The target is the Thoeris protein ThsB TIR-like domain-containing protein from Actinomycetota.

Target sequence: MPKRVFVSFDYDYDKSLKEFLIGQAKNPDSPFEVHDWSIKKASSDWKVKARARIRASDVVIVICGKHTNKAAGVAIELQIAQEEGIDYFLLNGYSGQTGKKPTAAKASDKLYKWTWPNLKTLVGGAR

Starting minibinder sequence: NSAAAKRELARLIARYREVVRERGISPGRREGIDDPIDEFARGAPDVGKAIYALRYIIELFEQ

Here is the predicted structure of the unmutated complex.
């Protein structure tokens, strides 16, 4: 059974990185699937929807882009994953620079290189 | 990383650039996509990261 993935990303700056990840998940040997949960953080019920979707997921992938430390929506989604006991990992959005971790990240949370081999092992639970 | 996979990636990169030009895809719509694609073009790319992502993005931009 493929792992169900919730993707947390900075809606204002990193929407195209999320699209890049969705495209990767269409690889026939993908051990995971991404449902496009593009939640507009401006709506009054977005936190309720995010919690329900994270609860239904096996793992949360946090895309760490150039502004992710200032993305309150990502911090809230990561905090929800922590509260709900849903597994998560942080994925560096760019190979040429270090992405910013959201403010809800723990000091022990590693920022992983975004490669296809890494994604497959990380989704499987390797840390 | 076979030679066939590298040729497919090169073809997809060329196709991506052609679609962007032909459809007038704005820089904002490509934010965060162009840098990884340029990296794929320069070196020993992560083919598994690139091929299916490029296919999806090309299809998205052709719509």
């Amino acid at each position: 059974m493929p792992k169900r993935v919730f993707v947390s990303f900075d809606y204002d700056y990193d929407k195209s990185l999320k699209e890049f990840l969705i495209g990767q998940a269409k690889n026939p040997d993908s051990p995971f699937e991404v449902h496009d949960w593009s939640i507009k953080k401006a709506s009054s019920d977005w936190k309720v929807k995010a919690r329900a979707r994270i609860r239904a997921s096996d793992v949360v992938i946090v895309i760490c882009g150039k502004h992710t430390n200032k993305a309150a929506g990502v911090a809230i989604e990561l905090q929800i994953a922590q509260e709900e006991g849903i597994d998560y990992f942080l994925l560096n959005g760019y190979s040429g620079q270090t992405g910013k971790k959201p403010t809800a990240a723990k000091a022990s949370d590693k920022l992983y290189k975004w490669t296809w081999p890494n994604l497959k092992t990380l989704v499987g639970g390797a840390r | 990383n076979s030679a066939a996979a590298k040729r497919e990636l090169a073809r997809l990169i060329a196709r991506y650039r052609e679609v962007v030009r032909e459809r007038g895809i704005s820089p904002g719509r490509r934010e965060g996509i162009d840098d990884p694609i340029d990296e794929f073009a320069r070196g020993a790319p992560d083919v598994g990261k690139a091929i299916y992502a490029l296919r999806y993005i090309i299809e998205l931009f052709e719509q």

All structures and outcomes here are computed predictions, and none has been tested experimentally.

The first trial makes two mutations in the starting binder, p.Glu39Asn and p.Gly48Arg. Glu39, in helix 2, hydrogen-bonds to target Ser95, while Gly48, in helix 3, grazes target Gln24, Asn27 and Trp116. According to the prediction, the pair makes the binder worse at holding the target. No reliable bound structure emerges, so crowding by the long arginine is only a possibility. The starting design remains the current lead.

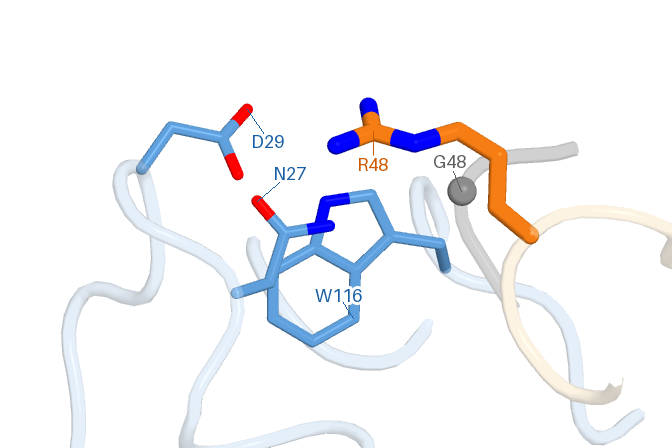
Binder mutation p.Gly48Arg, with the old side chain in gray, the new one in orange, and target Asn27, Asp29 and Trp116 in blue. The close-ups each come from a single predicted structure, whose polar contacts are dashed; only those that persist from model to model count as bonds in the text.

The second trial combines p.Glu31Tyr with p.Glu39Thr. Loop residue Glu31 hydrogen-bonds through its backbone to target Ser16, and Glu39 bonds to target Ser95. The predicted binding call for this pair is a loss. The variant cannot be placed on the target with confidence, and the effects of the two mutations cannot be separated. Neither is kept.

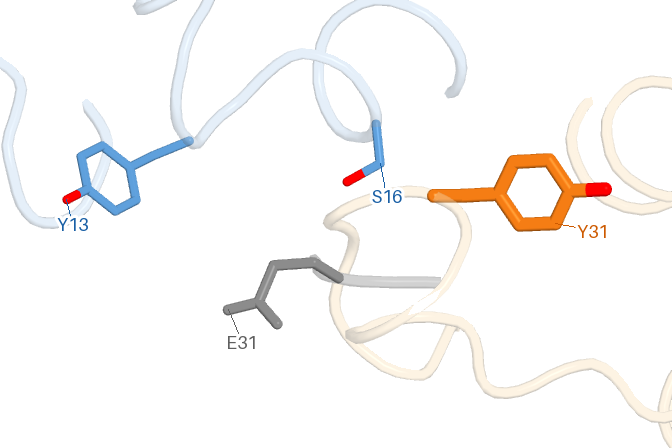
Binder mutation p.Glu31Tyr, overlaid on the earlier design's pose, with target Tyr13 and Ser16.

The third trial is p.Ala53Thr, in helix 3, where the alanine's methyl group rests against target Phe20 and Gly23. With this mutation, the binder is predicted to hold the target less firmly. Its new contacts are uncertain. Threonine branches close to the backbone and may be awkward to accommodate in this version of the interface, and the current lead keeps alanine.

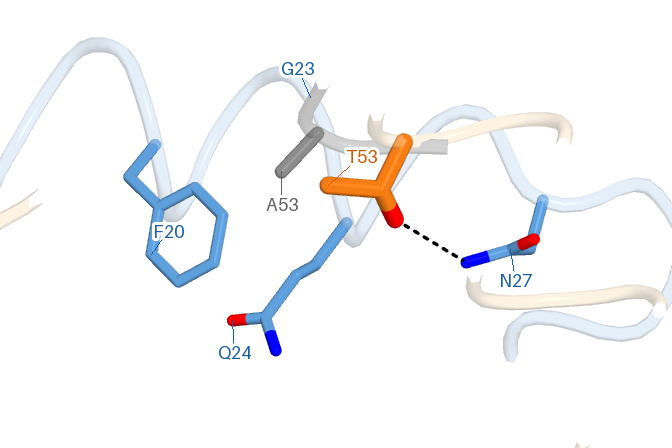
Binder mutation p.Ala53Thr with target Phe20, Gly23, Gln24 and Asn27.

The fourth trial, p.Asp35Gly, removes a helix 2 side chain that only brushes target Lys66. If the binder undergoes this mutation, its complex with the target is expected to form less readily. There is no dependable structure to inspect, but glycine's flexibility tends to destabilize helices, so the cost may lie in the binder's own fold. Asp35 stays.

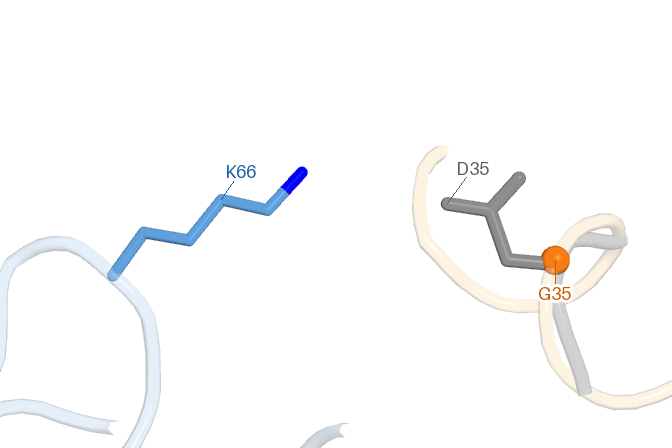
Binder mutation p.Asp35Gly, overlaid on the earlier design's pose, with target Lys66.

The fifth trial takes p.Glu39Asn alone, again replacing the hydrogen-bond partner of target Ser95. The mutation probably makes little difference to predicted binding. Asn39 only skims Ser95, while binder Lys49 leaves target Phe20 and Trp114 for Trp116. The bond to Ser95 therefore seems dispensable, which suggests that the first trial's loss involves Arg48, alone or in combination. The current lead is unchanged.

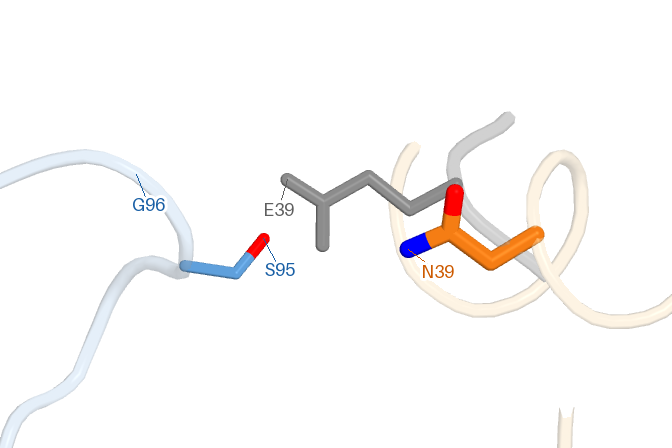
Binder mutation p.Glu39Asn with target Ser95 and Gly96.

The sixth trial is p.Lys49Asn, in helix 3. Lys49 lies against target Phe20, Gln24 and Trp114, hydrogen-bonding to the backbone of Trp114 and, through its own backbone, to Gln24. According to the prediction, the mutation makes the binder far better at holding the target.

Asn49 hydrogen-bonds to both the backbone and the side chain of target Gln24, and nestles against that residue and target Trp116. Binder Ala53 gains contact with target Gln24, and binder Ile57 with target Glu19, while binder Asp46 trades its hydrogen bond to the Trp116 backbone for packing. A short amide that both donates and accepts hydrogen bonds likely suits Gln24 better than a long, flexible lysine does. This variant becomes the current lead.

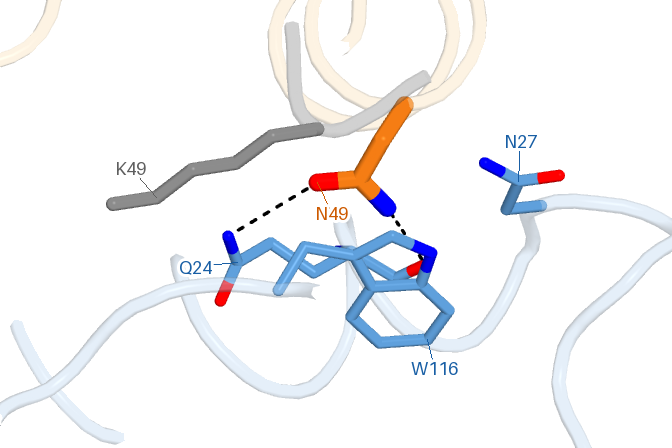
Binder mutation p.Lys49Asn, with the old binder overlaid on the new pose, beside target Gln24, Asn27 and Trp116.

The seventh trial adds p.Phe40Val and p.Ala53Glu. Phe40, in helix 2, meets target Phe20, and Ala53 touches target Phe20 and Gln24. The computed binding call is a large loss, with no trustworthy placement of the binder. Shrinking an aromatic partner of Phe20 and putting a charge beside that ring could each be costly, but the trial does not distinguish them. Both are dropped.

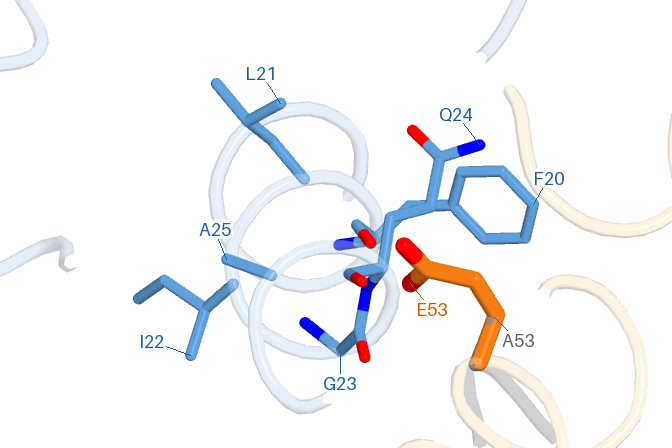
Binder mutation p.Ala53Glu, overlaid on the earlier design's pose, with target residues Phe20 through Ala25.

The eighth trial returns to p.Ala53Thr, now in the presence of Asn49, with the alanine against target Phe20 and Gln24. With this mutation, the modelled binder holds the target much less firmly.

Thr53 contacts target Gly23 and Gln24 and hydrogen-bonds to target Asn27, and the binder shifts. Its Tyr16 reaches target Phe20, and its Pro27 and Pro36 reach target Ser16. However, binder Glu31 loses target Lys66 and Tyr94, and binder Ile33 loses Ser16. The extra bulk seems to be accommodated at the expense of more useful contacts, and the variant is set aside.

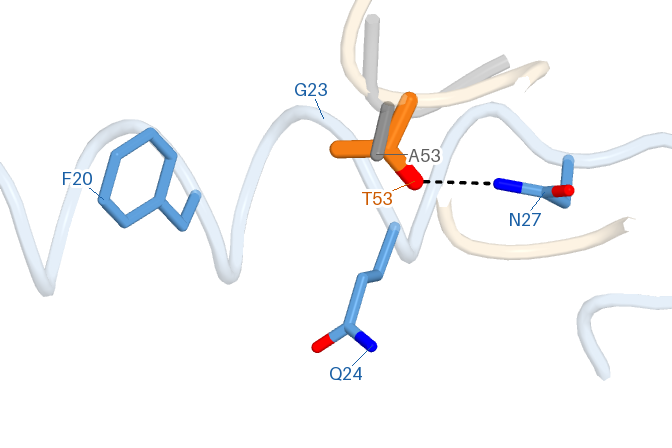
Binder mutation p.Ala53Thr among target Phe20, Gly23, Gln24 and Asn27.

The ninth trial pairs two loop mutations, p.Glu31Asp and p.Asp46Trp. In the current lead, Glu31 has its backbone bond to target Ser16, a salt bridge with target Lys66 and contact with target Tyr94. Asp46 leans on target Trp116, near the like charge of target Asp29. If the binder undergoes both mutations, the complex is predicted to form far less readily. Its geometry is unresolved. Aspartate may be too short at 31, or tryptophan too bulky at 46, and neither is carried forward.

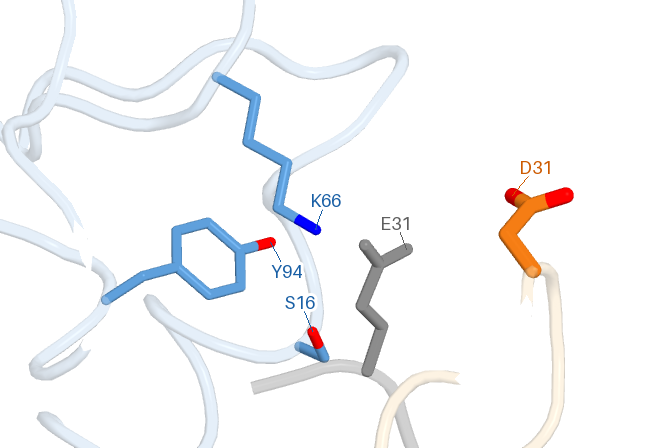
Binder mutation p.Glu31Asp, overlaid on the earlier design's pose, with target Ser16, Lys66 and Tyr94.

The tenth trial, p.Glu31Asn, replaces the same partner of target Ser16, Lys66 and Tyr94 with a neutral amide. The mutation probably improves binding, as modelled. Asn31 keeps the backbone bond to Ser16 and adds a hydrogen bond to the backbone of target Tyr13. The salt bridge and Tyr94 contact disappear, as does packing of binder Pro36 against target Phe20 and binder Asp46 against target Trp116. A well-placed bond to the backbone may be worth more here than a charge pair between flexible side chains. Asn31 joins the current lead.

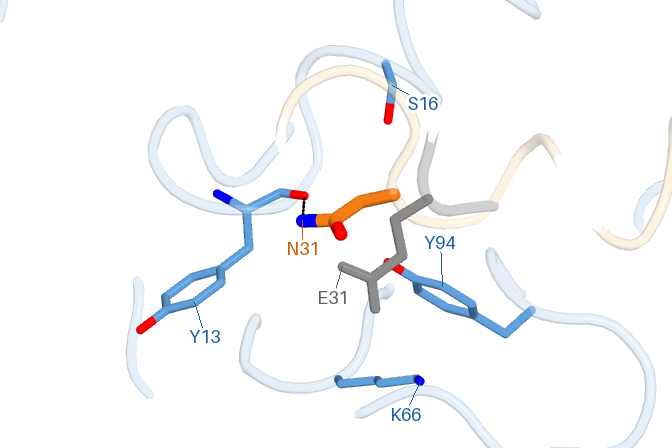
Binder mutation p.Glu31Asn with target Tyr13, Ser16, Lys66 and Tyr94.

The eleventh trial is p.Tyr52Leu, in helix 3, where the tyrosine lies across target Lys26, Asn27 and Pro28. According to the prediction, the mutation makes the binder much worse at holding the target. No convincing bound arrangement appears. Leucine is hydrophobic, but it presumably cannot cover this stretch as a broad, flat tyrosine does. Tyr52 is retained.

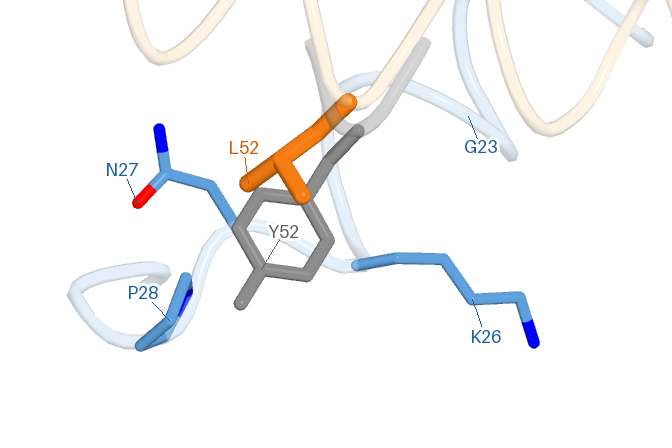
Binder mutation p.Tyr52Leu with target Gly23, Lys26, Asn27 and Pro28.

The twelfth trial combines p.Ala53Thr and p.Glu59Lys, both in helix 3. Ala53 touches target Phe20 and Gln24, whereas Glu59 has no consistent partner on the target. The predicted binding call for the pair is a gain.

Thr53 fits against target Phe20, Gly23 and Gln24, and Lys59 makes no lasting target contact. Binder Asn31 picks up target Tyr94 and binder Pro36 regains Phe20, although binder Asp46 sits near the like charge of target Asp29. Since threonine alone is unfavorable in earlier backgrounds, the gain may depend on Asn31, on the charge reversal at 59, or on both. Neither mutation can be credited separately, and both enter the current lead.

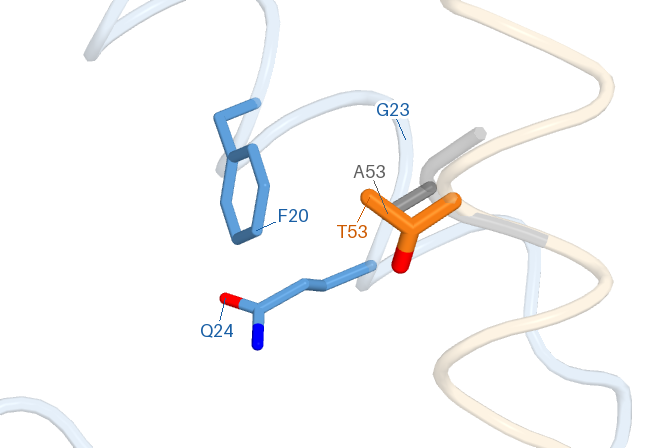
Binder mutation p.Ala53Thr with target Phe20, Gly23 and Gln24.

The thirteenth trial makes p.Ile33Ala and p.Ala50Pro. Ile33, in helix 2, sits against target Ser16, Leu17 and Phe20, while Ala50, in helix 3, has no regular target contact. With these mutations, the binder is expected to hold the target far less firmly. Its position is too uncertain to interpret, but alanine would give up hydrophobic surface and proline could distort helix 3. The current lead stands.

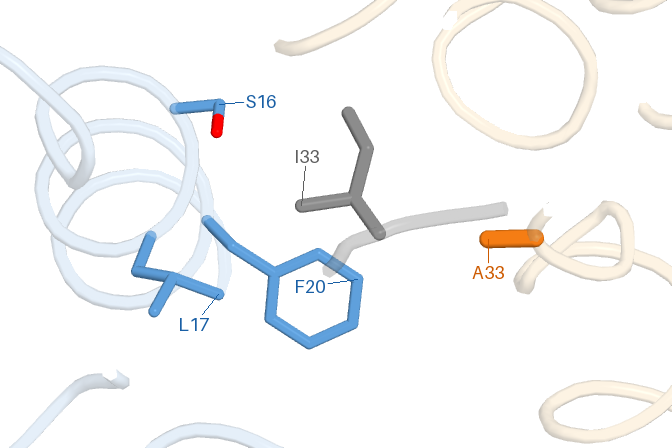
Binder mutation p.Ile33Ala, overlaid on the earlier design's pose, with target Ser16, Leu17 and Phe20.

The fourteenth trial is p.Thr53Arg, at the residue facing target Phe20, Gly23 and Gln24. If the binder undergoes this mutation, the complex is predicted to form much less readily.

Arg53 keeps Phe20 and Gln24 but loses Gly23. Binder Arg29 and Ile57 gain contact with target Ser16, and binder Ile37 with Phe20. Meanwhile binder Asn31 loses its hydrogen bonds to target Tyr13 and Ser16, and binder Phe40 parts from Phe20. Arginine is likely too large to fit without disturbing other contacts, and Thr53 stays.

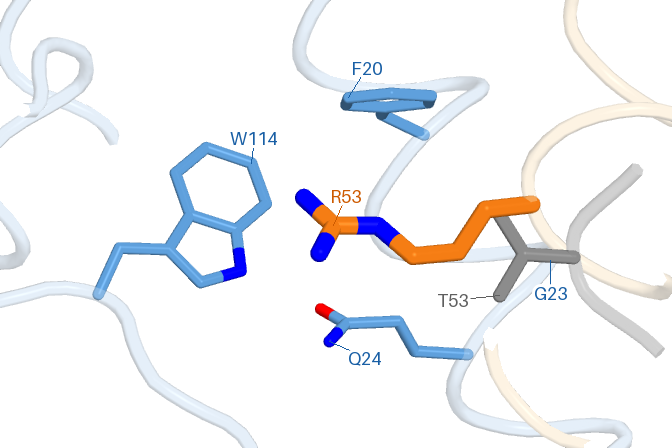
Binder mutation p.Thr53Arg with target Phe20, Gly23, Gln24 and Trp114.

The fifteenth trial pairs p.Gly32Trp with p.Tyr52Phe. Loop residue Gly32 lightly contacts target Leu17 and Tyr94, and Tyr52 covers target Lys26, Asn27 and Pro28. By the prediction, the pair probably impairs binding severely. No credible complex shows why. The loop may need glycine's small size and flexibility, or the tyrosine hydroxyl may matter. Neither mutation is kept.

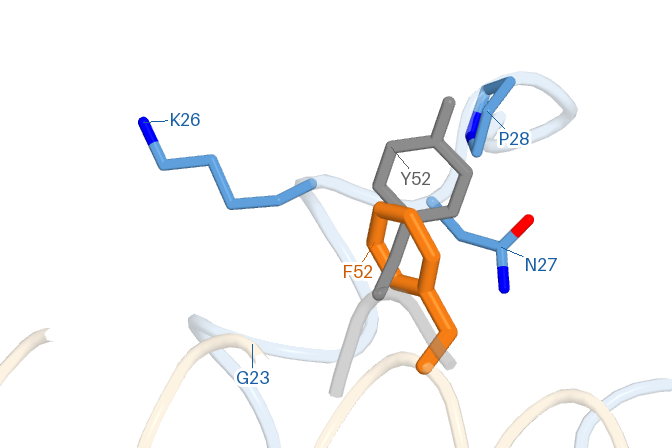
Binder mutation p.Tyr52Phe with target Gly23, Lys26, Asn27 and Pro28.

The sixteenth trial, p.Ala44Pro, changes a loop residue with no persistent target contact. According to the prediction, it makes the binder far worse at holding the target. The bound structure is uncertain, and contacts do not explain the result. Proline may restrict the turn that aligns helices 2 and 3. Ala44 is retained.

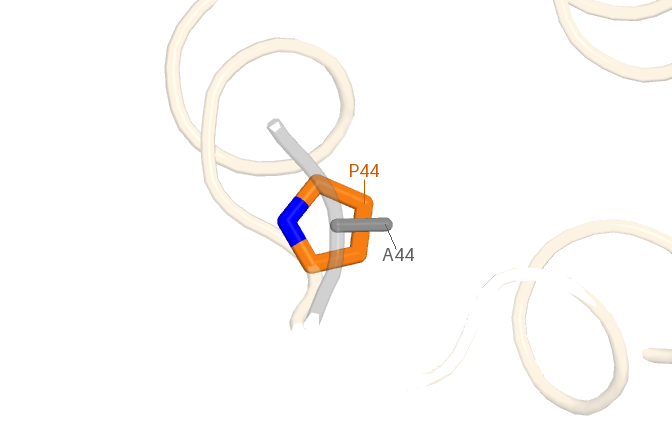
Binder mutation p.Ala44Pro, overlaid on the earlier design's pose, with no target residue near enough to be drawn.

The best design overall comes from the twelfth trial and carries p.Glu31Asn, p.Lys49Asn, p.Ala53Thr and p.Glu59Lys. It is predicted to bind far better than the starting design, and its interface is modelled with confidence.

Final sequence: NSAAAKRELARLIARYREVVRERGISPGRRNGIDDPIDEFARGAPDVGNAIYTLRYIIKLFEQ

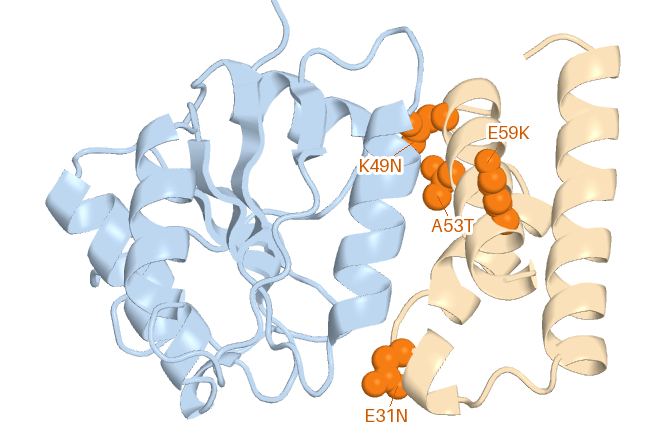
The whole final complex, with the target in pale blue, the binder in pale orange, and side chains that differ from the start as orange spheres.

The predictions favor a binder that covers the target helix around Phe20 with nonpolar surface and anchors each end with a short, neutral amide. Binder Asn49, the largest predicted gain from a single mutation, hydrogen-bonds to target Gln24 beside target Trp116. Binder Asn31 bonds to target Tyr13 and Ser16. Between these anchors, binder Ile33, Pro36 and Phe40 gather around Phe20.

Along helix 3, the favored design has tyrosine at 52, over target Lys26 to Pro28, and at 56, against target Glu19, Ile22, Gly23 and Lys26. Binder Ile57 and Leu60 also meet Glu19, though positions 56, 57 and 60 are never varied. Position 53 suits a small side chain: alanine, or threonine in the company of Asn31 and Lys59.

The predictions disfavor arginine at 53, leucine at 52, glycine at 35 and proline at 44, the last two despite little or no target contact. Trimming Ile33 or Phe40, adding bulk at 32, 46 or 48, and placing proline at 50 or glutamate at 53 also look risky, though that evidence comes only from paired mutations.